Client: How does an antibody grip a surface where greasy side chains lie among carboxylates, which are costly to bury without a partner? That is the problem at this site on a Clostridium DUF2922 domain-containing protein.

The target: MIEKSLVMSFANELDKKFTVTVKDIKENVEESTINSIMEYIIENDVFMTSGGSLVSKVSANIISKEVTNFEVK

The starting Fv: VH: QVQLQQSGPEDVKPGASVKISCKASGYSVDSIYAAWNWVKQSPGKGLEWLAHILAFGVSGYNPSLKSRATLTVDKSSSTVYLELRSLTSEDSSVYYCARLEILPDNPTIYYWGQGTTVTVSS VL: DIVMTQTPSSLPVSLGDQASISCRSSQSLLHSNGKNYLEWYLQKPGQSPKLLIYKVSNRYSGVPDRFSGSGSGTDFTLKISRVEAEDLGIYYCFQNGWRLSTFGAGTKLELK

Structure prediction before any mutation:
């Protein structure tokens, strides 16, 4: 079973990193779409951190995790 | 074109709870593309924003709800639920959902559901 | 809370008239990025609201160019250059803030 997560990193007003993880991504996500979502988060001030609002994009990654389950009986 | 289909009308008594659904159809969307809004309209009155939720679960609520509301998202079915608790006659209204698509080439796209009538009567 | 004050509450017109609707916010809607998140909606009888204008002056897809929005900060205006029968209904301004979003009370555009 493949589980995908989108990890988006931002800088706040104090230049400290703030990370948002979106689990269970089912579709391919294009770079332009990721940029638009990150811009939406910044423009709409969605998160308030201890270092203020998010002001810039730092990075984005998709992490794929393969889970193989075994019966233990 | 995307369509939002809301659950049917609710007739309930004061103190009850309701859970209204809003499903997007005709559209295959990664769950991270959407912001959902709920809007109330009392009979013969204007629009009141109630709440919104991003597809990844971050939500905000109008204080007028007095913590009586909960939004949840089912990403697999592209469905948002609004649960309203401790209903009074003042909650008798039409409830609309609206979905914003966060798209690179179109900065604002809003789709509206048909509305769900909730009637609270003793 | 941000209060959105719309005037007038009712605007009787003849077809072909110009119409102007005002929306004033109790606080500036200007964000740090230099944009105002102010929207205009039209609700026709028996229908869901429909977006006309976003970010003050941008017409949504399919909205005729007879609709125009303007303003900044606390004062915003929607203008209709030539009213048509399909334009009748109730107009709402809306401030789109993540923490709290607010509609104006509405302006009914109706025939004289």
């Amino acid at each position: 079973m493949i589980e995908k997560s989108l990890v988006m990193s931002f800088a706040n007003e104090l230049d400290k990193k703030f990370t948002v993880t979106v689990k269970d991504i089912k579709e391919n996500v294009e770079e332009s779409t990721i940029n638009s979502i990150m811009e939406y988060i910044i423009e709409n001030d969605v998160f308030m951190t201890s270092g203020g609002s998010l002001v810039s994009k730092v990075s984005a990654n998709i992490i794929s995790k393969e889970v193989t389950n075994f019966e233990v009986k | 074109q995307v369509q939002l289909q809301q659950s049917g009308p609710e007739d309930v008594k004061p103190g009850a709870s309701v859970k209204i659904s809003c499903k997007a159809s005709g559209y295959s969307v990664d769950s991270i593309y959407a912001a959902w809004n709920w809007v109330k309209q009392s009979p013969g009155k204007g629009l009141e924003w109630l709440a919104h939720i991003l597809a990844f679960g971050v939500s905000g609520y109008n204080p007028s709800l007095k913590s009586r509301a909960t939004l949840t998202v089912d990403k697999s079915s592209s469905t948002v639920y609004l649960e309203l608790r401790s209903l009074t006659s003042e909650d008798s209204s039409v409830y609309y959902c609206a979905r914003l698509e966060i798209l690179p080439d179109n900065p604002t796209i809003y789709y509206w559901g048909q509305g769900t009538t909730v009637t609270v009567s003793s | 809370d941000i209060v959105m004050t719309q005037t007038p509450s009712s605007l009787p017109v003849s077809l072909g008239d110009q119409a102007s609707i005002s929306c004033r916010s109790s606080q500036s809607l200007l964000h740090s990025n230099g944009k105002n998140y102010l929207e205009w909606y039209l609700q026709k009888p028996g229908q869901s609201p429909k977006l006309l204008i976003y970010k003050v002056s941008n017409r949504y897809s399919g909205v005729p160019d007879r609709f125009s929005g303007s303003g900044s900060g606390t004062d915003f205006t929607l203008k209709i250059s030539r009213v048509e029968a399909e334009d009748l209904g109730i107009y709402y301004c809306f401030q789109n803030g993540w923490r709290l979003s607010t509609f104006g009370a509405g302006t009914k555009l109706e025939l004289k």

Consultant: I mark the binder's heavy and light chain residues HC and LC, numbered sequentially along each chain; unmarked residues are the target's. Every structure and change in binding here is a prediction, and none is a measurement.

Client: The first step is LC R99I, at a CDR-L3 arginine that only grazes Asp45 and Met48. Does it improve binding?

Consultant: No, predicted binding is worse. The variant has no reliable pose, so I can only infer that a positive charge suits this acidic neighbourhood better than a hydrocarbon does.

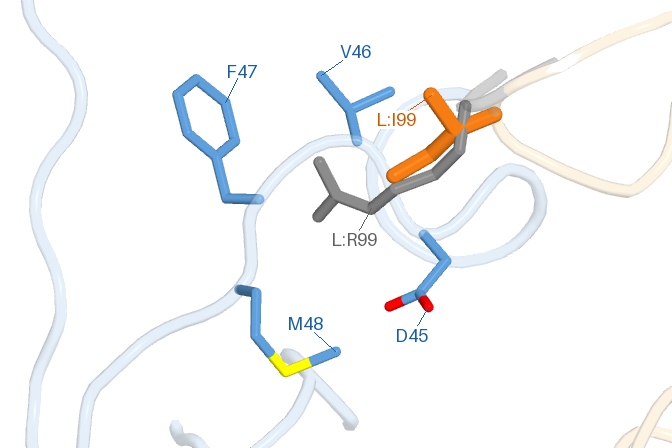
LC R99I laid onto the earlier pose, with the old side chain gray, the new one orange, and target Asp45, Val46, Phe47 and Met48 blue. In every panel, a dashed line is a polar contact in that particular model; the text follows the consensus of the predictions, so the two can differ.

Client: HC Val29 in CDR-H1 has no lasting contact with the target. Does HC V29I cost us anything?

Consultant: No cost; predicted binding holds. Isoleucine finds no steady partner either. A tie leaves the incumbent, our best design so far, in place.

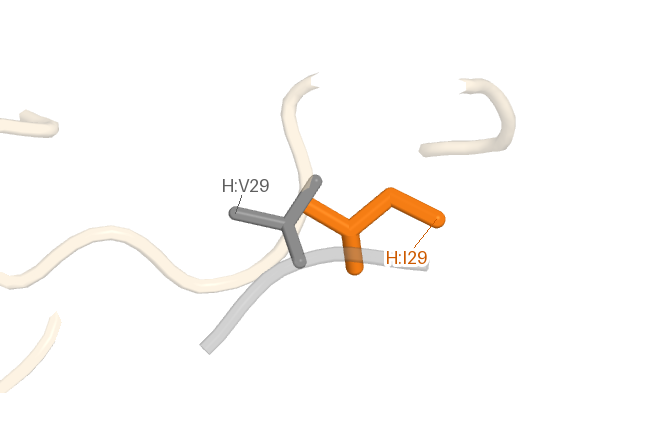
HC V29I, with the old binder laid onto the new pose and no target residue near enough to draw.

Client: HC Asp30 lies against the similarly charged Glu27. Is HC D30N predicted to bind less well than the incumbent?

Consultant: No, comparable binding is predicted. Asparagine removes the like-charge pairing and hydrogen bonds to the backbone of Lys23 and Asp24, but those bonds may merely replace ones to water.

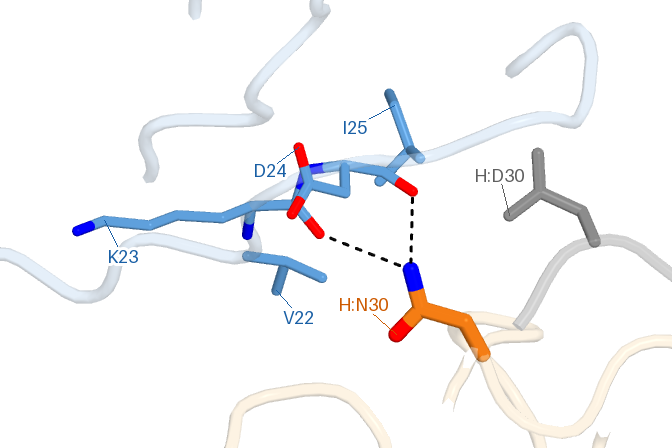
HC D30N near Val22, Lys23, Asp24 and Ile25, with the old binder laid onto the new pose.

Client: LC Tyr37 in CDR-L1 hydrogen bonds to Glu43. What verdict would you give LC Y37F?

Consultant: Neutral; modelled binding is flat. Phenylalanine rests against Glu43 without the bond, suggesting that the hydroxyl adds little.

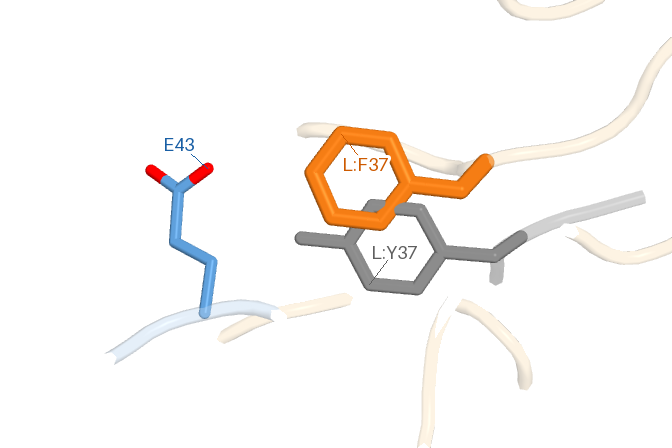
LC Y37F beside Glu43.

Client: HC Ala35 in CDR-H1 just brushes Tyr40. I'm curious whether HC A35V holds the target more firmly.

Consultant: Yes, more firmly in the prediction, and it becomes the incumbent. Valine packs against Tyr40, while HC Leu54 loses its contact with that ring. The two extra methyl groups probably fill space that alanine leaves empty.

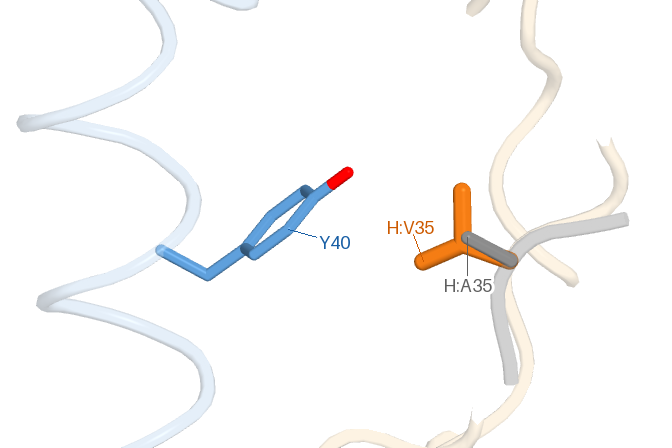
HC A35V beside Tyr40.

Client: HC Ile102 in CDR-H3 sits against Ser36 and Tyr40. Does HC I102Y bind better?

Consultant: No, it is predicted to bind worse. No dependable pose emerges, but the large ring may not fit against this helix.

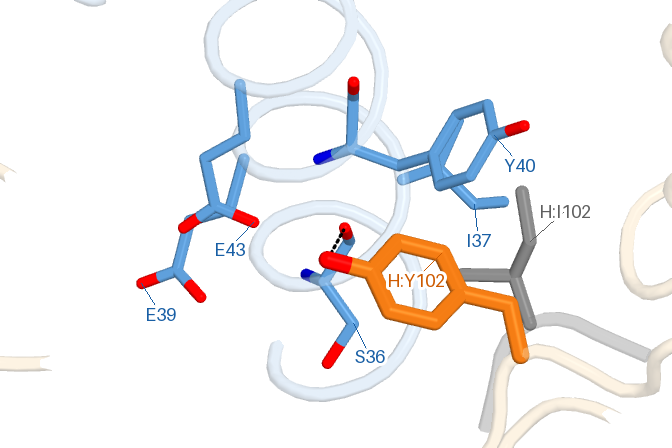
HC I102Y with Ser36, Ile37, Glu39, Tyr40 and Glu43.

Client: Does HC I102L, at that same contact with Ser36 and Tyr40, cost anything?

Consultant: Yes, computed binding drops, again with an uncertain pose. Leucine matches isoleucine in size and greasiness, so the two replacements together suggest that shape matters here, particularly branching next to the backbone.

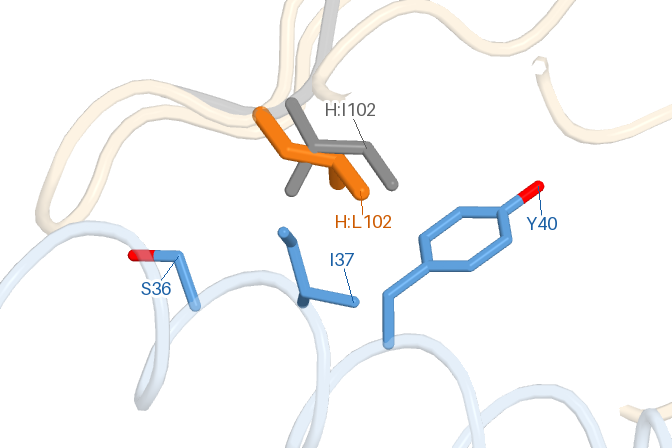
HC I102L with Ser36, Ile37 and Tyr40.

Client: LC Ser32 in CDR-L1 hydrogen bonds to Glu43. Would one expect LC S32P to bind less well than the incumbent?

Consultant: Yes, weaker binding is predicted. Proline makes no stable contact, and HC Tyr33 loses its packing with Ile37. Having neither a hydroxyl nor a backbone NH, proline cannot donate a bond to the carboxylate, which likely contributes.

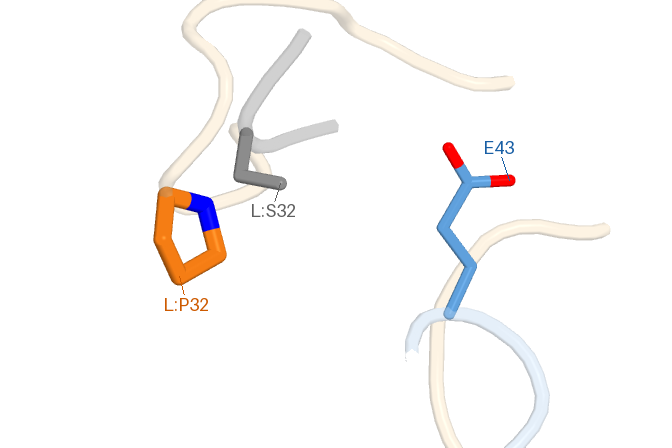
LC S32P beside Glu43.

Client: HC Phe56 in CDR-H2 leans on Val22. What is your verdict on HC F56Y?

Consultant: Unfavourable; predicted binding goes down. The new contacts are uncertain, but this patch is hydrophobic, and a hydroxyl might have to shed water there without finding a partner.

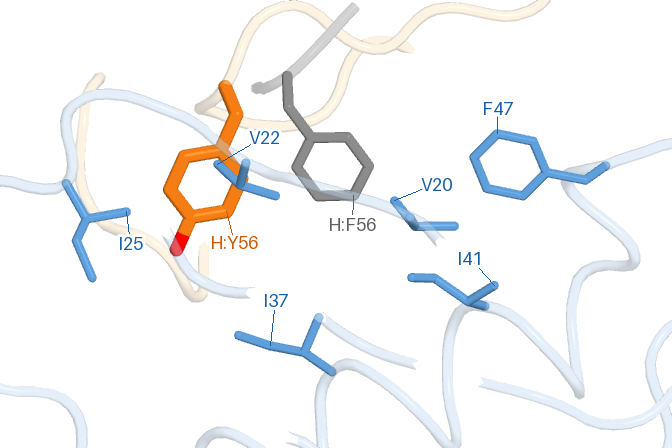
HC F56Y among Val20, Val22, Ile25, Ile37, Ile41 and Phe47.

Client: HC Pro104 in CDR-H3 touches the target's Ser32. I wonder whether HC P104L gives a firmer hold.

Consultant: No, the modelled hold is far weaker, with no trustworthy pose. Proline may fix the turn of the loop, whereas leucine both frees the backbone and adds bulk near the helix.

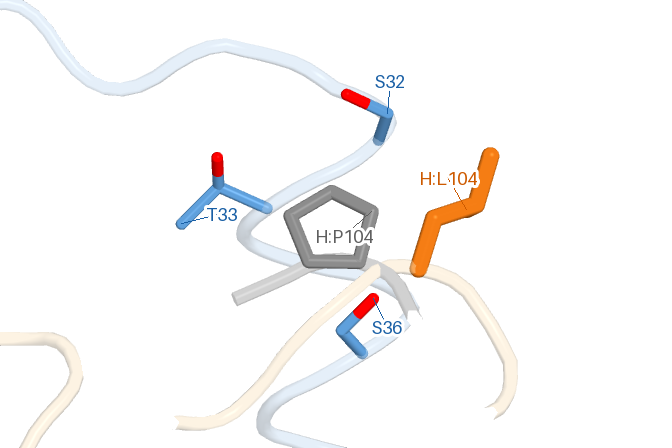
HC P104L with target Ser32, Thr33 and Ser36.

Client: Back to LC Ser32 and its bond to Glu43: does LC S32Y improve binding?

Consultant: No, predicted binding falls. Tyrosine lies against Val55 instead of bonding to Glu43. Like the proline result, this suggests that a small donor suits the position.

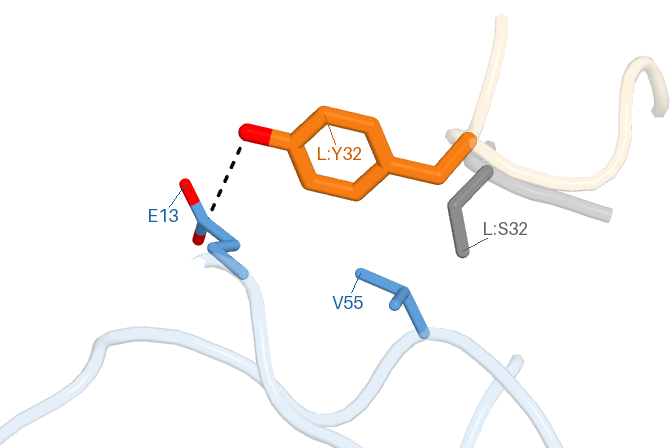
LC S32Y near Glu13 and Val55, with the old binder laid onto the new pose.

Client: HC Pro107 in CDR-H3 has no regular partner on the target. Does HC P107Y cost us any binding?

Consultant: No, it gains predicted binding and joins HC A35V in the incumbent. Tyrosine packs against Tyr40 and hydrogen bonds to Glu43, plausibly serving an aromatic surface and its polar edge at once. HC Ser31, HC Ile32 and HC Tyr33 also pick up contacts with Glu27, while HC Pro104 leaves target Ser32, so some benefit may be indirect.

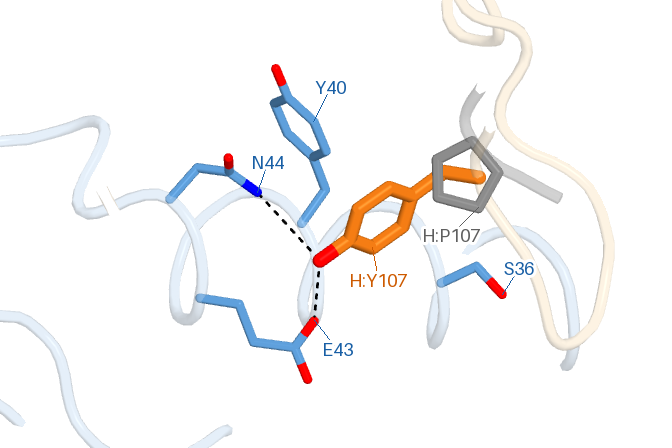
HC P107Y with Ser36, Tyr40, Glu43 and Asn44.

Client: HC Ser31 now hydrogen bonds to Glu27. Should one anticipate a loss from HC S31A?

Consultant: No, similar binding is expected, and serine stays. Alanine scarcely reaches Glu27, and HC Tyr33 sheds contacts. New packing, by HC Ile32 on Leu6 and Glu27 and by HC Pro104 on target Ser32, may compensate.

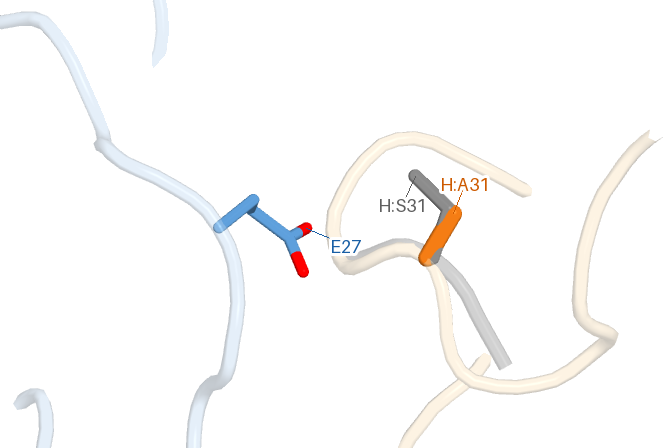
HC S31A beside Glu27.

Client: HC Tyr107 touches Tyr40 and bonds to Glu43. How would you judge HC Y107N?

Consultant: Unfavourably; computed binding declines. Asparagine still touches Tyr40 but misses Glu43, and HC His52 and HC Leu100 lose their hold on Tyr40. Tyrosine seems to provide reach and support for its neighbours that neither asparagine nor proline can.

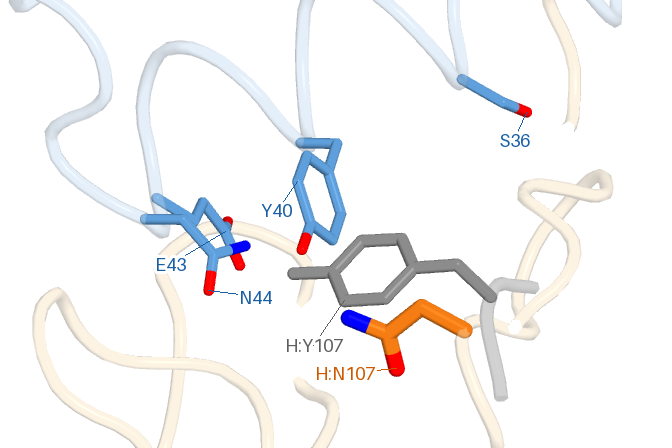
HC Y107N with Ser36, Tyr40, Glu43 and Asn44.

Client: HC Leu100 in CDR-H3 also presses on Tyr40. I'm curious whether HC L100T leaves the target more firmly bound.

Consultant: No, less firmly, by prediction. The shorter, more polar threonine keeps no steady contact, probably leaving a gap beside Tyr40. HC Asp105 also comes close to the like-charged Glu39, and the HC Ser31 and HC Tyr33 contacts with Glu27 disappear.

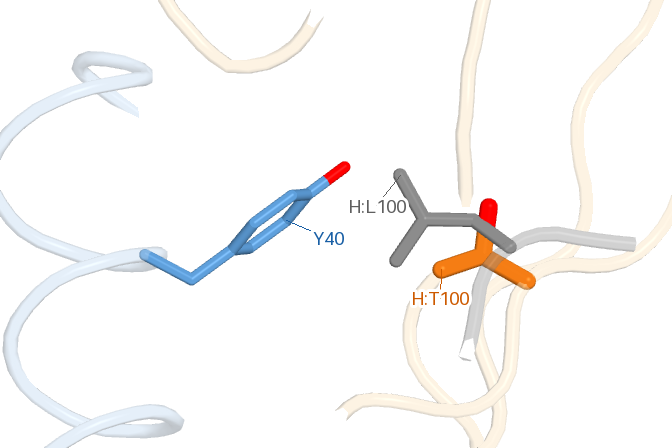
HC L100T beside Tyr40.

Client: In the incumbent, LC Arg99 packs and forms a salt bridge with Asp45, and its backbone bonds to that of Glu43. Does LC R99K bind better?

Consultant: No, predicted binding stays about the same, so arginine remains. Lysine keeps the packing and salt bridge, though not the backbone bond. Set beside the isoleucine result, this points to positive charge as the useful feature.

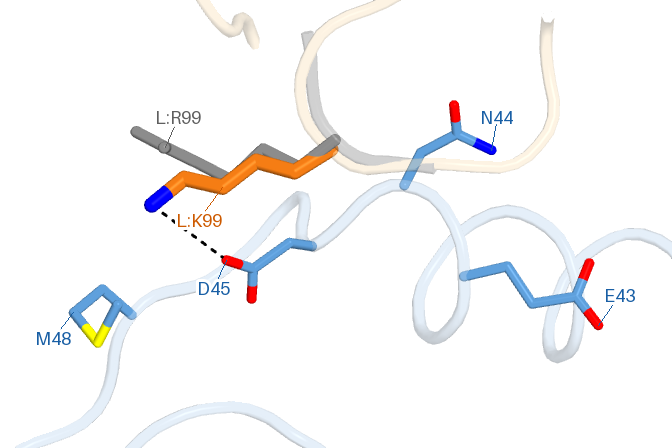
LC R99K with Glu43, Asn44, Asp45 and Met48.

Client: HC Tyr33 lies against Glu27, Thr33 and Ile37 and bonds to the backbone of Asn28. Is there a price for HC Y33F?

Consultant: No price; modelled binding holds, and the incumbent stands. Phenylalanine packs against target Val29, Thr33 and Ile37, so the ring seems to matter more than the hydroxyl. HC Tyr107 loses its bond to Glu43 too, hinting that this bond is dispensable.

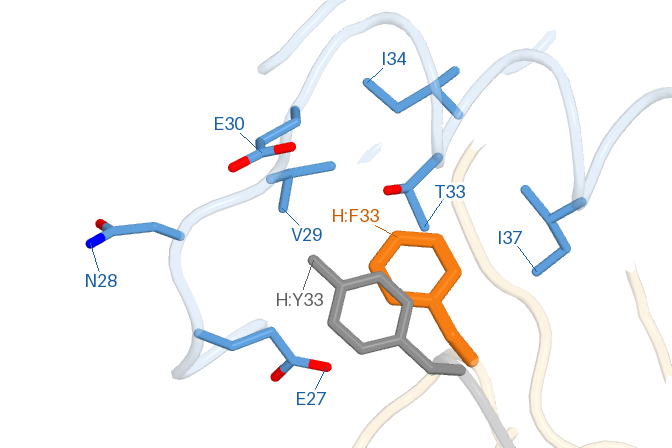
HC Y33F with target Glu27, Asn28, Val29, Thr33 and Ile37.

Client: LC Asn96 in CDR-L3 only skims Asn44. Would one anticipate LC N96V binding less well?

Consultant: No; better binding is predicted, and it becomes the incumbent. Valine also only skims Asn44, so its own contacts do not explain the gain. New hydrogen bonds join LC Asn33 to Glu39 and the LC Gly97 backbone to Asn44, perhaps because valine settles the light chain loops differently.

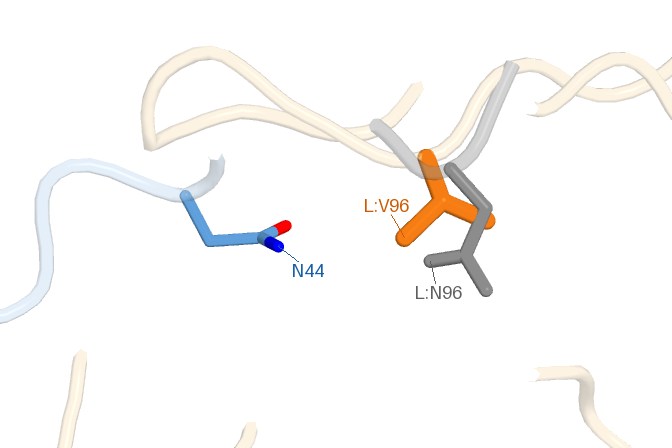
LC N96V beside Asn44.

Client: Which design is best overall?

Consultant: The one carrying HC A35V/P107Y and LC N96V. It is predicted to bind far better than the start, with moderate confidence in the modelled interface.

Its sequence: VH: QVQLQQSGPEDVKPGASVKISCKASGYSVDSIYAVWNWVKQSPGKGLEWLAHILAFGVSGYNPSLKSRATLTVDKSSSTVYLELRSLTSEDSSVYYCARLEILPDNYTIYYWGQGTTVTVSS VL: DIVMTQTPSSLPVSLGDQASISCRSSQSLLHSNGKNYLEWYLQKPGQSPKLLIYKVSNRYSGVPDRFSGSGSGTDFTLKISRVEAEDLGIYYCFQVGWRLSTFGAGTKLELK

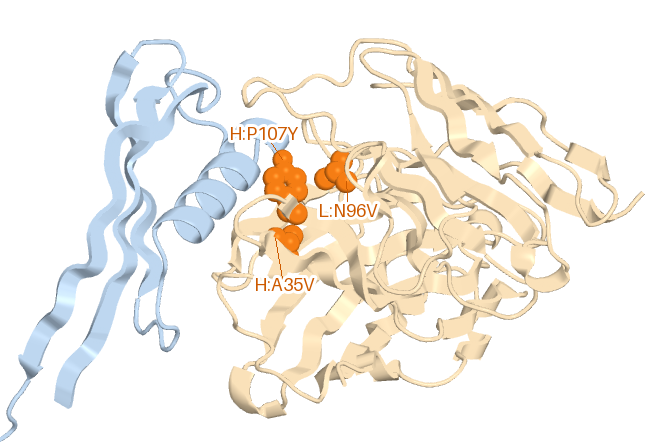
The whole final complex, with the target pale blue, the binder pale orange and side chains that differ from the start as orange spheres.

Client: So what does this target want from a binder?

Consultant: The predictions favour close hydrophobic packing around Tyr40: branched aliphatic side chains at HC Val35, HC Leu100 and HC Ile102, and a ring at HC Tyr107, which bonds to Asn44 in the final model. HC His52 adds a hydrogen bond to Tyr40. They also favour a plain aromatic ring at HC Phe56, against Val20, Val22 and Phe47, and the rigid HC Pro104, whose backbone bonds to Ser36.

Along the acidic edge, they favour a small donor at LC Ser32 for Glu43, arginine or lysine at LC position 99 for Asp45, and valine over asparagine at LC position 96. The hydroxyls of HC Ser31, HC Tyr33 and LC Tyr37 each appear optional.

The replacements to avoid, on these predictions, are those that shrink or reshape the side chains around Tyr40, add a hydroxyl beside Val22, swap HC Pro104 for something bulky, displace the serine facing Glu43, or remove the positive charge near Asp45.